User: How does an antibody grip a patch that mixes greasy side chains, small hydroxyl groups and positive charges? The target is a bacterial AlpA family phage regulatory protein.

Target sequence: MHSNEVASQATPAAVIPETGLMRIRQILGDKKRQLPAIIPVSMSTWYAGIKDGRYPRPVRLGRGSVAWRAEDIRRLVEQGVAVGGARG

Starting antibody Fv: VH: QVQLVQSGAEVKKPGSSVKVSCKASGGSFSDDAISWVRQAPGQGLEWMGGIIILLVEANYAQKFQGRVTITADESTSTAYMELSSLRSEDTAVYYCARVDFVKSSSSSGFVPVMDIWGQGTTVTVSS VL: QSALTQPASVSASPGQSITISCTGTSSDVGSVDNASWYQQHPGKAPKLLIFDVSKRASGVSHRFSGSKSGNTASLTISGLQAEDEADYYCASSDKNFRAVFGTGTKVTVL

Folding the sequences together gives this model.
């Protein structure tokens, strides 16, 4: 009955910046700022996944900040985060 | 394996700030998460906030939001807690603790635990 | 924001068993679904005893056990010994690295 409603979804490229770096709230989302999650996991799961190699480590920007390469996030989406997220 | 050594006791005047350090050894500091917990004389433990160092993500208890800043310096393997606008009721022992994230048997997620504690730093606020 | 509720004190004689309750709230950080327990002797830093409701930390005696029912977690100390005289705190946390402690329970060994 409602199978037609799942026929179209935004592509990973539509929500991931074309170039540059992404901050953690752009990746995990932020309900207060109405930013949808690209990788819909909790902070604890994201952290654990980085430590066990399932998610990419951040690059350091200096002055106590970090970010992720847009290409690395795109790769996760293309590979199906479900495989990586299942380890969490 | 991981050991946490905190800075020495401090005596402060009301309205000033204090910055307590927590130096880690015996592990990979950049992969650690650190919580800060205080205990006023004769009182219980009170969680103030913490930092996931790898992510440079700090969270604070609502009570301390706006007065506490938690940071880390990877080059010295040291976490810091700075509490501003000190009052006499801020007199307490301040602890840092390493947080480990362990897989929960009842869910697919991870559960934070404070498994290693520093020795504590006494901060006295008096006029 | 709000502490988990524990009894202020519990006492018993050596060899007896005691149970310390920890009642949470229905909020995320106030849930006891992942409760942990800490022991603190006078003048010492807290020590982790129990995590994830019922798992013992490394090196912790099997006399310490944890459980939960509904929104109440429990720490049981069986075979009470003099060195168990201490303060005991439960804690809960959410998936966003926020935590809250219980009000604390002083255990006295008679």

Model: It needs to bury the greasy parts while leaving the polar groups with partners. Every structure and outcome here is predicted by computation, and none is measured. Numbering is sequential along each chain, and residues not marked heavy or light are the target's.

Initially, heavy CDR-H2 covers a hydrophobic patch including Ile24, Tyr47, Ile50 and Trp68. Heavy Asp31 and Glu74 pair with Arg57 and Arg60 respectively, while light Lys95 hydrogen-bonds to Ser44. This is our baseline until a design outperforms it.

User: How would you classify the predicted effect of heavy I52D+E57L with light F97L?

Model: Strongly detrimental. Heavy Ile52 lies against Tyr47, and heavy Glu57 against Ile24 and Met43. The variant docks differently, with heavy Asp52 pairing with Arg60 and heavy Leu57 touching Arg57. The new salt bridge apparently cannot replace the original packing.

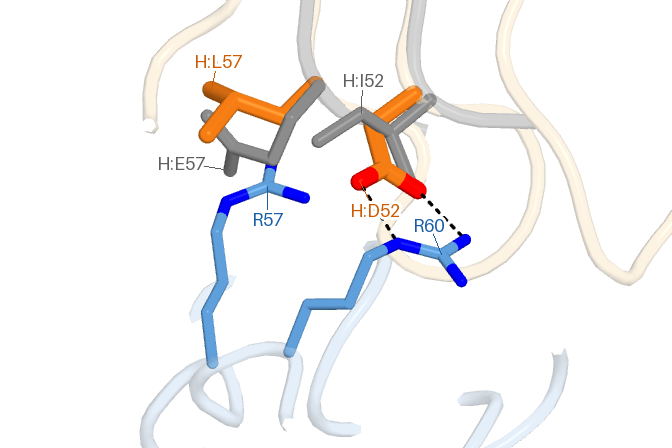
Heavy I52D+E57L near target Arg57 and Arg60, with the old binder laid onto the new pose (old side chains gray, new orange, target blue). Here and below, any dashes link polar atoms that lie close in one sampled model; the description keeps to bonds found in a majority of the models.

User: In brief, what's the expected effect of heavy L54G+L55P+K103L?

Model: Very negative, and the model cannot place the antibody reliably. Heavy Leu54 covers Tyr47, Ile50, Arg57 and Pro58, while heavy Leu55 reaches Ile24, Trp46, Tyr47 and Trp68. Glycine removes a side chain and proline constrains the loop, probably dismantling this hydrophobic contact.

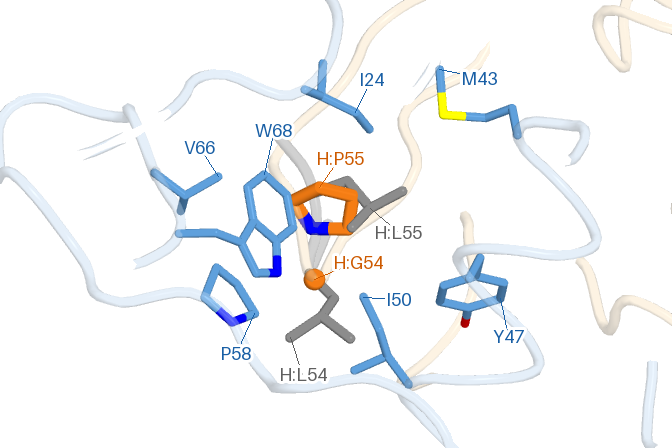
Heavy L54G+L55P, laid onto the earlier pose, near target Ile24, Tyr47, Ile50 and Trp68.

User: Does heavy L55F+E57M improve predicted binding?

Model: No, it makes it worse. Heavy Phe55 keeps the leucine's partners and adds Met43 and Ile50, while heavy Met57 keeps Met43 but loses Ile24. Touching more residues need not mean fitting better.

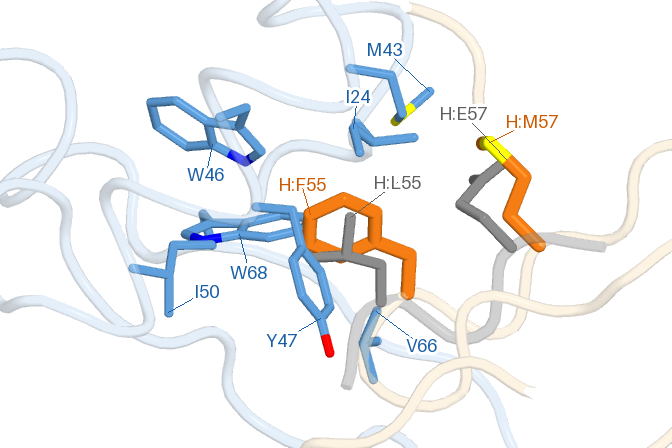
Heavy L55F+E57M near target Ile24, Met43, Trp46 and Trp68.

User: What's the verdict on heavy F101Q+G109N?

Model: Unfavourable, with much weaker predicted binding and an uncertain placement. In CDR-H3, heavy Phe101 rests against Ser44 and Tyr47, and heavy Gly109 grazes Thr45. Polar glutamine may cover the tyrosine poorly, though the asparagine could also contribute.

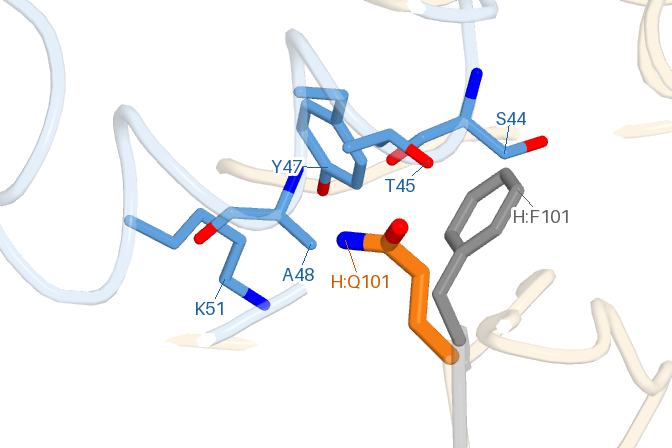
Heavy F101Q, laid onto the earlier pose, near target Ser44, Tyr47 and Ala48.

User: Is heavy D32Y with light N96M enhancing, neutral or detrimental?

Model: Severely detrimental in the prediction, with no dependable docking. Heavy Asp32 only brushes Tyr47, as light Asn96 does Met43 and Ser44. Such faint contacts don't explain the loss.

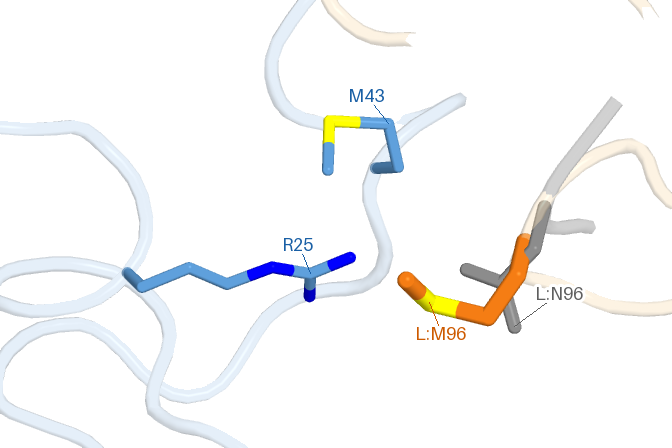
Light N96M near target Arg25 and Met43.

User: What does heavy D31F+L54I+S108G do to modelled binding?

Model: It weakens it greatly, leaving the pose unresolved. Heavy Phe31 cannot make the aspartate's salt bridge to Arg57, and isoleucine's branching may alter how heavy 54 meets Tyr47 and Ile50. Heavy Ser108 has little contact to lose.

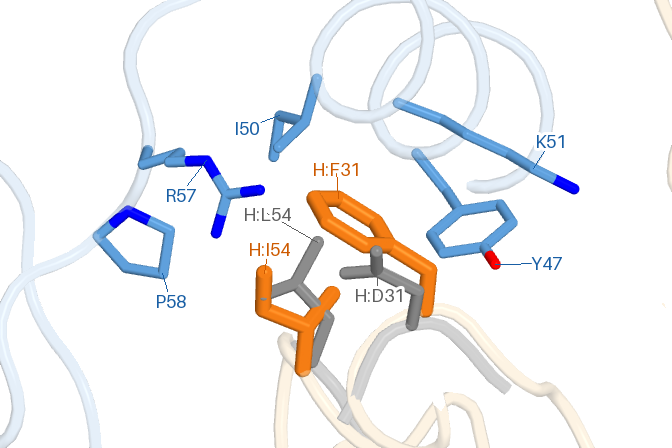
Heavy D31F+L54I near target Tyr47, Ile50 and Arg57.

User: Is heavy I52Y with light F97T expected to help?

Model: No, predicted binding gets worse. Heavy Tyr52 keeps Tyr47, adds Met43 and hydrogen-bonds to Ser44, while light 97 still skims Ser44. However, heavy Leu55 and Glu57 both leave Ile24, suggesting that the larger ring displaces its loop.

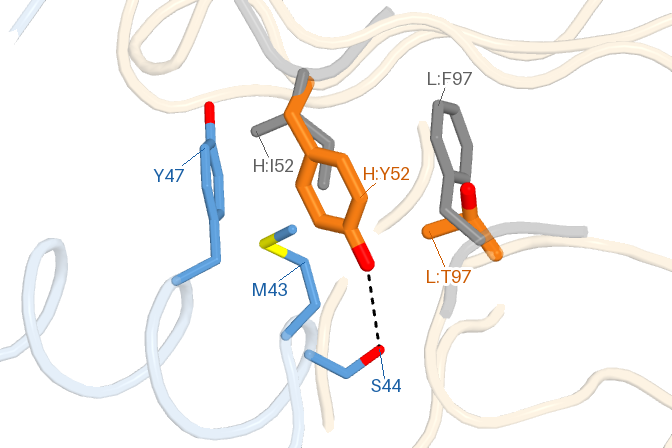
Heavy I52Y and light F97T near target Met43, Ser44 and Tyr47.

User: How does heavy L54K with light F97V fare?

Model: Very unfavourably, with much weaker computed binding and no trustworthy pose. Lysine brings positive charge to heavy Leu54's place between hydrophobic Ile50 and positive Arg57, a plausible mismatch. Light Phe97 has only marginal contact with Ser44.

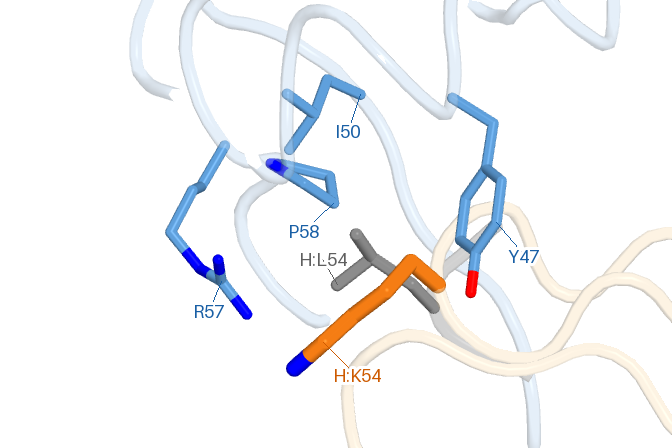
Heavy L54K, laid onto the earlier pose, near target Tyr47, Ile50 and Arg57.

User: How would you classify heavy L55Y with light D94S?

Model: As strongly detrimental to predicted affinity, with no convincing placement. Tyrosine puts bulk and a hydroxyl into heavy Leu55's greasy pocket by Ile24 and Trp68. That seems a likelier cause than changing light Asp94, which hardly reaches Ser44.

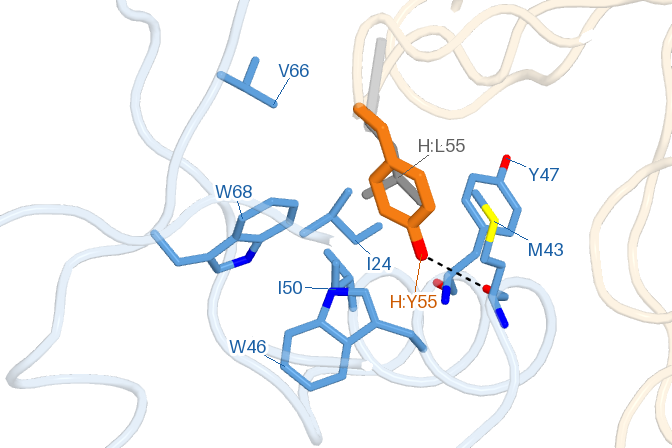
Heavy L55Y near target Ile24, Trp46 and Trp68.

User: What's the predicted effect of heavy L54F+F101V with light D94S?

Model: Positive, so this becomes the baseline. Heavy Phe54 keeps Tyr47 and Ile50, exchanging Arg57 and Pro58 for Lys51. Heavy Val101 keeps Tyr47 and trades Ser44 for Ala48, while light Ser94 makes no lasting contact.

Nearby, heavy Phe110 gains a backbone hydrogen bond to Ser44 and light Phe97 reaches Met43, although heavy Leu55 leaves Trp46 and Tyr47. The smaller valine may let the loops settle around the target's helix, but no edit can be credited alone.

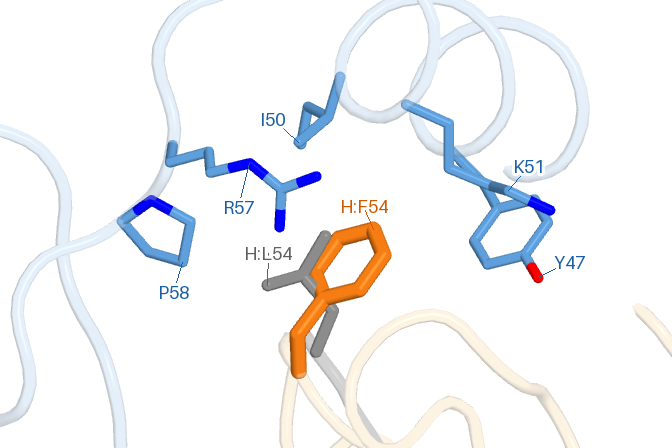
Heavy L54F near target Tyr47, Ile50 and Lys51.

User: Does heavy L55F with light N96L improve on that?

Model: No, predicted binding is far worse. Heavy Phe55 spreads beyond Ile24 and Trp68 to Met43, Trp46, Tyr47 and Ile50. Light Leu96 settles against Met43, which heavy Glu57 loses. Both designs with this phenylalanine decline, hinting at a poor fit that contacts alone don't reveal.

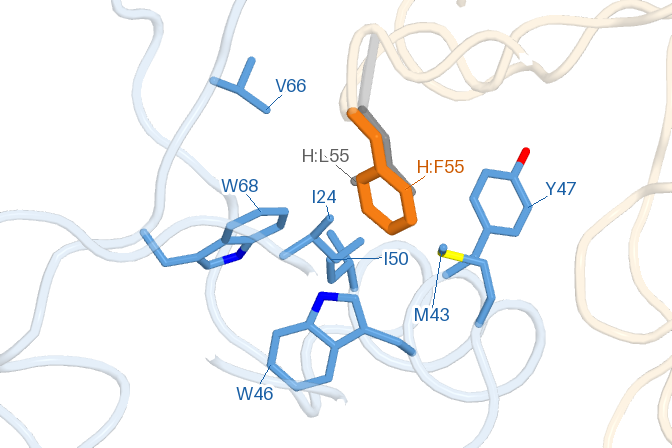
Heavy L55F near target Ile24, Met43, Ile50 and Trp68.

User: What's the verdict on heavy I52M+F110E?

Model: Neutral. Predicted binding is about unchanged, so the baseline stays. Heavy Met52 covers Met43 and Tyr47 as isoleucine does. Heavy Glu110 keeps the backbone bond to Ser44, adding hydrogen bonds to Thr45 and a salt bridge to Arg54. These gains may simply offset the lost ring and the cost of shedding water.

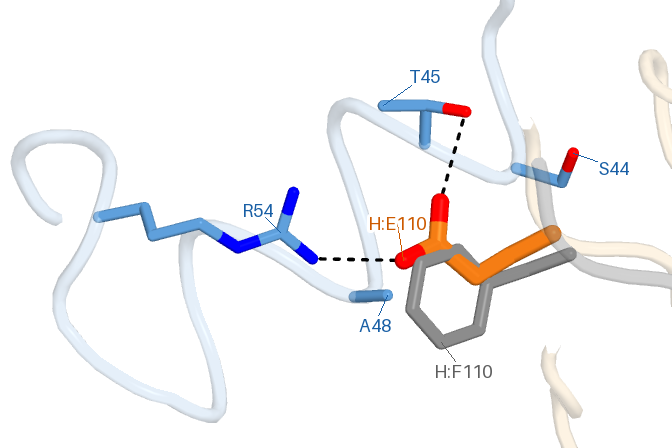
Heavy F110E near target Ser44, Thr45, Ala48 and Arg54.

User: Is heavy D31W+L55V enhancing, neutral or detrimental?

Model: Highly detrimental, by prediction. Heavy Trp31 keeps the backbone bond to Tyr47 and lies against Ile50, Arg57 and Pro58, but forfeits the salt bridge. The shorter heavy Val55 loses Trp68, and heavy Phe54 leaves Lys51. The added ring seemingly fails to compensate.

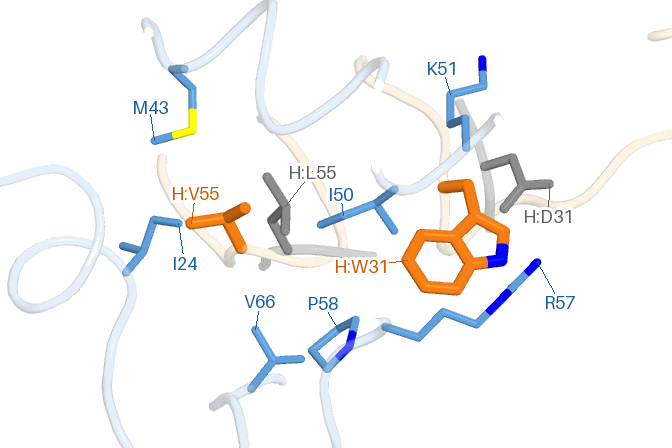
Heavy D31W+L55V near target Ile24, Ile50, Arg57 and Pro58.

User: Briefly, what's the computed effect of heavy L55I+V101F with light K95D?

Model: Sharply negative, with no settled pose. Isoleucine reshapes heavy 55 against Ile24 and Trp68, phenylalanine restores bulk beside Tyr47 and Ala48, and light 95 reverses charge next to Ser42 and Ser44. Their effects can't be separated here.

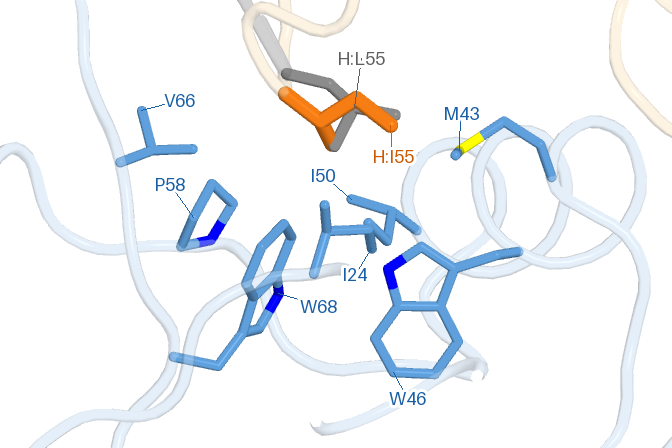
Heavy L55I near target Ile24, Trp46 and Trp68.

User: Does heavy G109E with light N96D improve predicted binding?

Model: Yes, and it becomes the baseline. Where heavy Gly109 only grazes Thr45, glutamate hydrogen-bonds to both Ser42 and Thr45, its carboxylate being a good acceptor for hydroxyl groups. Light 96 remains at the fringe of Met43, so the glutamate is the likelier contributor, though it isn't tested alone.

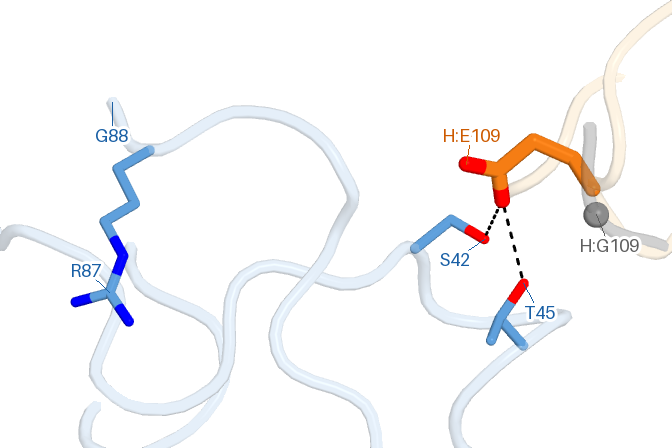
Heavy G109E near target Ser42 and Thr45.

User: Where does heavy D32G+V99H+V101P come out?

Model: Unfavourable, with far weaker modelled binding. Heavy Pro101 still meets Tyr47 and Ala48, heavy Gly32 still brushes Tyr47, and heavy His99 loses a faint contact with it. Heavy Arg98 now lies close to Lys51, so charge repulsion or an altered loop shape may be responsible.

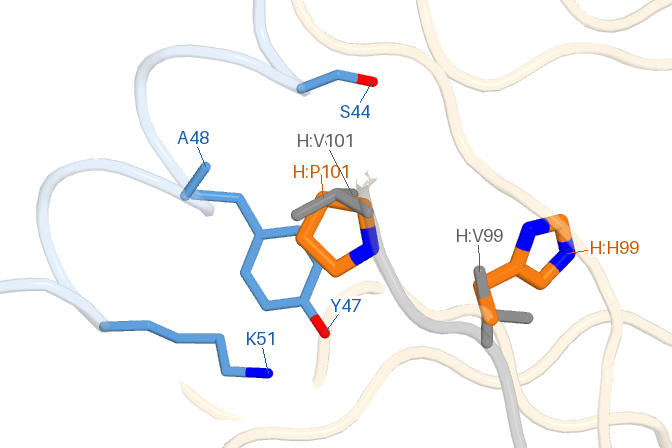
Heavy V99H+V101P near target Tyr47, Ala48 and Lys51.

User: How would you classify heavy S30D+F54L with light K95D?

Model: Neutral in the prediction, leaving the baseline in place. Heavy 30 stays clear of the target, and heavy Leu54 holds Tyr47 and Ile50 but loses Lys51. Light Asp95 preserves the lysine's hydrogen bonds to Ser44, which use the antibody's backbone. That probably explains why reversing the charge is tolerated here.

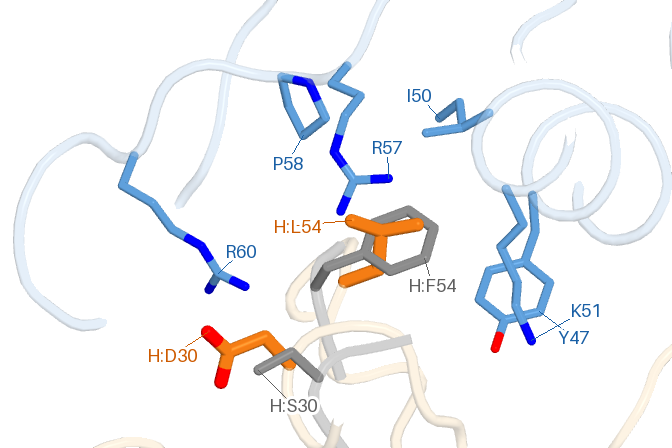
Heavy S30D+F54L near target Tyr47, Ile50 and Lys51.

User: What's the expected effect of heavy F54Q+L55E with light F97L?

Model: Very negative, and the docking becomes uncertain. Polar and charged groups replace the hydrophobic cover on Tyr47, Ile50 and Trp68, where burying them is probably costly. Light Phe97, by now resting against Met43, Ser44 and Tyr47, also loses its ring.

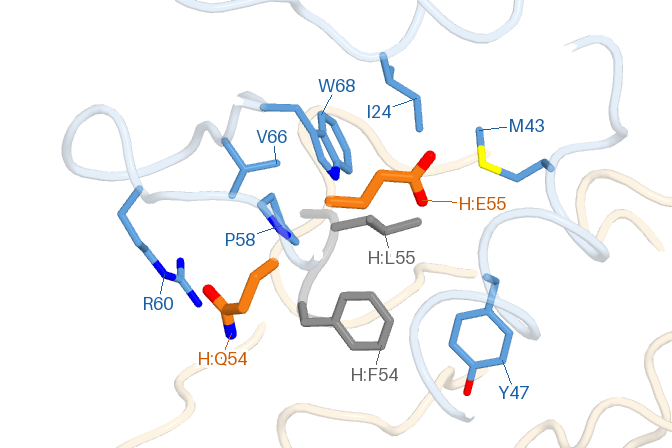
Heavy F54Q+L55E, laid onto the earlier pose, near target Ile24, Tyr47 and Trp68.

User: Which design is best overall?

Model: The one carrying heavy L54F+F101V+G109E and light D94S+N96D. It is predicted to bind far better than the start, with moderate confidence in its interface.

Its sequence is: VH: QVQLVQSGAEVKKPGSSVKVSCKASGGSFSDDAISWVRQAPGQGLEWMGGIIIFLVEANYAQKFQGRVTITADESTSTAYMELSSLRSEDTAVYYCARVDVVKSSSSSEFVPVMDIWGQGTTVTVSS VL: QSALTQPASVSASPGQSITISCTGTSSDVGSVDNASWYQQHPGKAPKLLIFDVSKRASGVSHRFSGSKSGNTASLTISGLQAEDEADYYCASSSKDFRAVFGTGTKVTVL

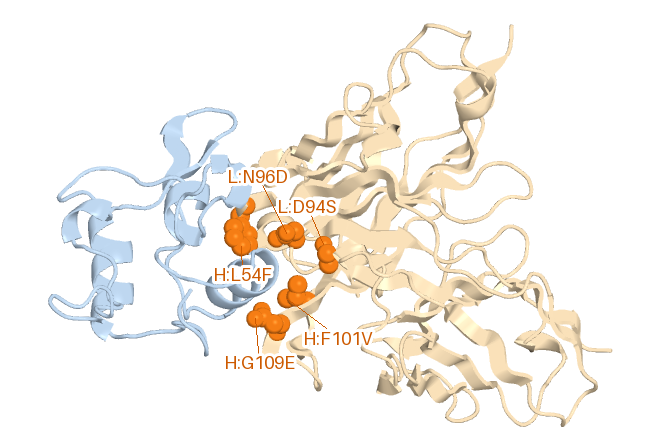
The final complex, with the target pale blue, the antibody pale orange and changed side chains as orange spheres.

User: What does this target want from a binder?

Model: The predictions favour hydrophobic cover around Tyr47: isoleucine or methionine at heavy 52, phenylalanine or leucine at heavy 54, valine at heavy 101 and phenylalanine at light 97. They favour keeping heavy Leu55 by Trp68, since every design replacing it fares worse, though always alongside other edits.

At the polar rim, the favoured design has heavy Asp31 facing Arg57, heavy Glu74 facing Arg60, and heavy Glu109 bonding to Ser42 and Thr45. Heavy 110 and light 95 hold Ser44 through their backbones and appear more tolerant of side-chain changes.

The predictions argue against polar or charged groups at heavy 54 and 55, aromatic rings at heavy 55, and giving up the Arg57 salt bridge for extra bulk.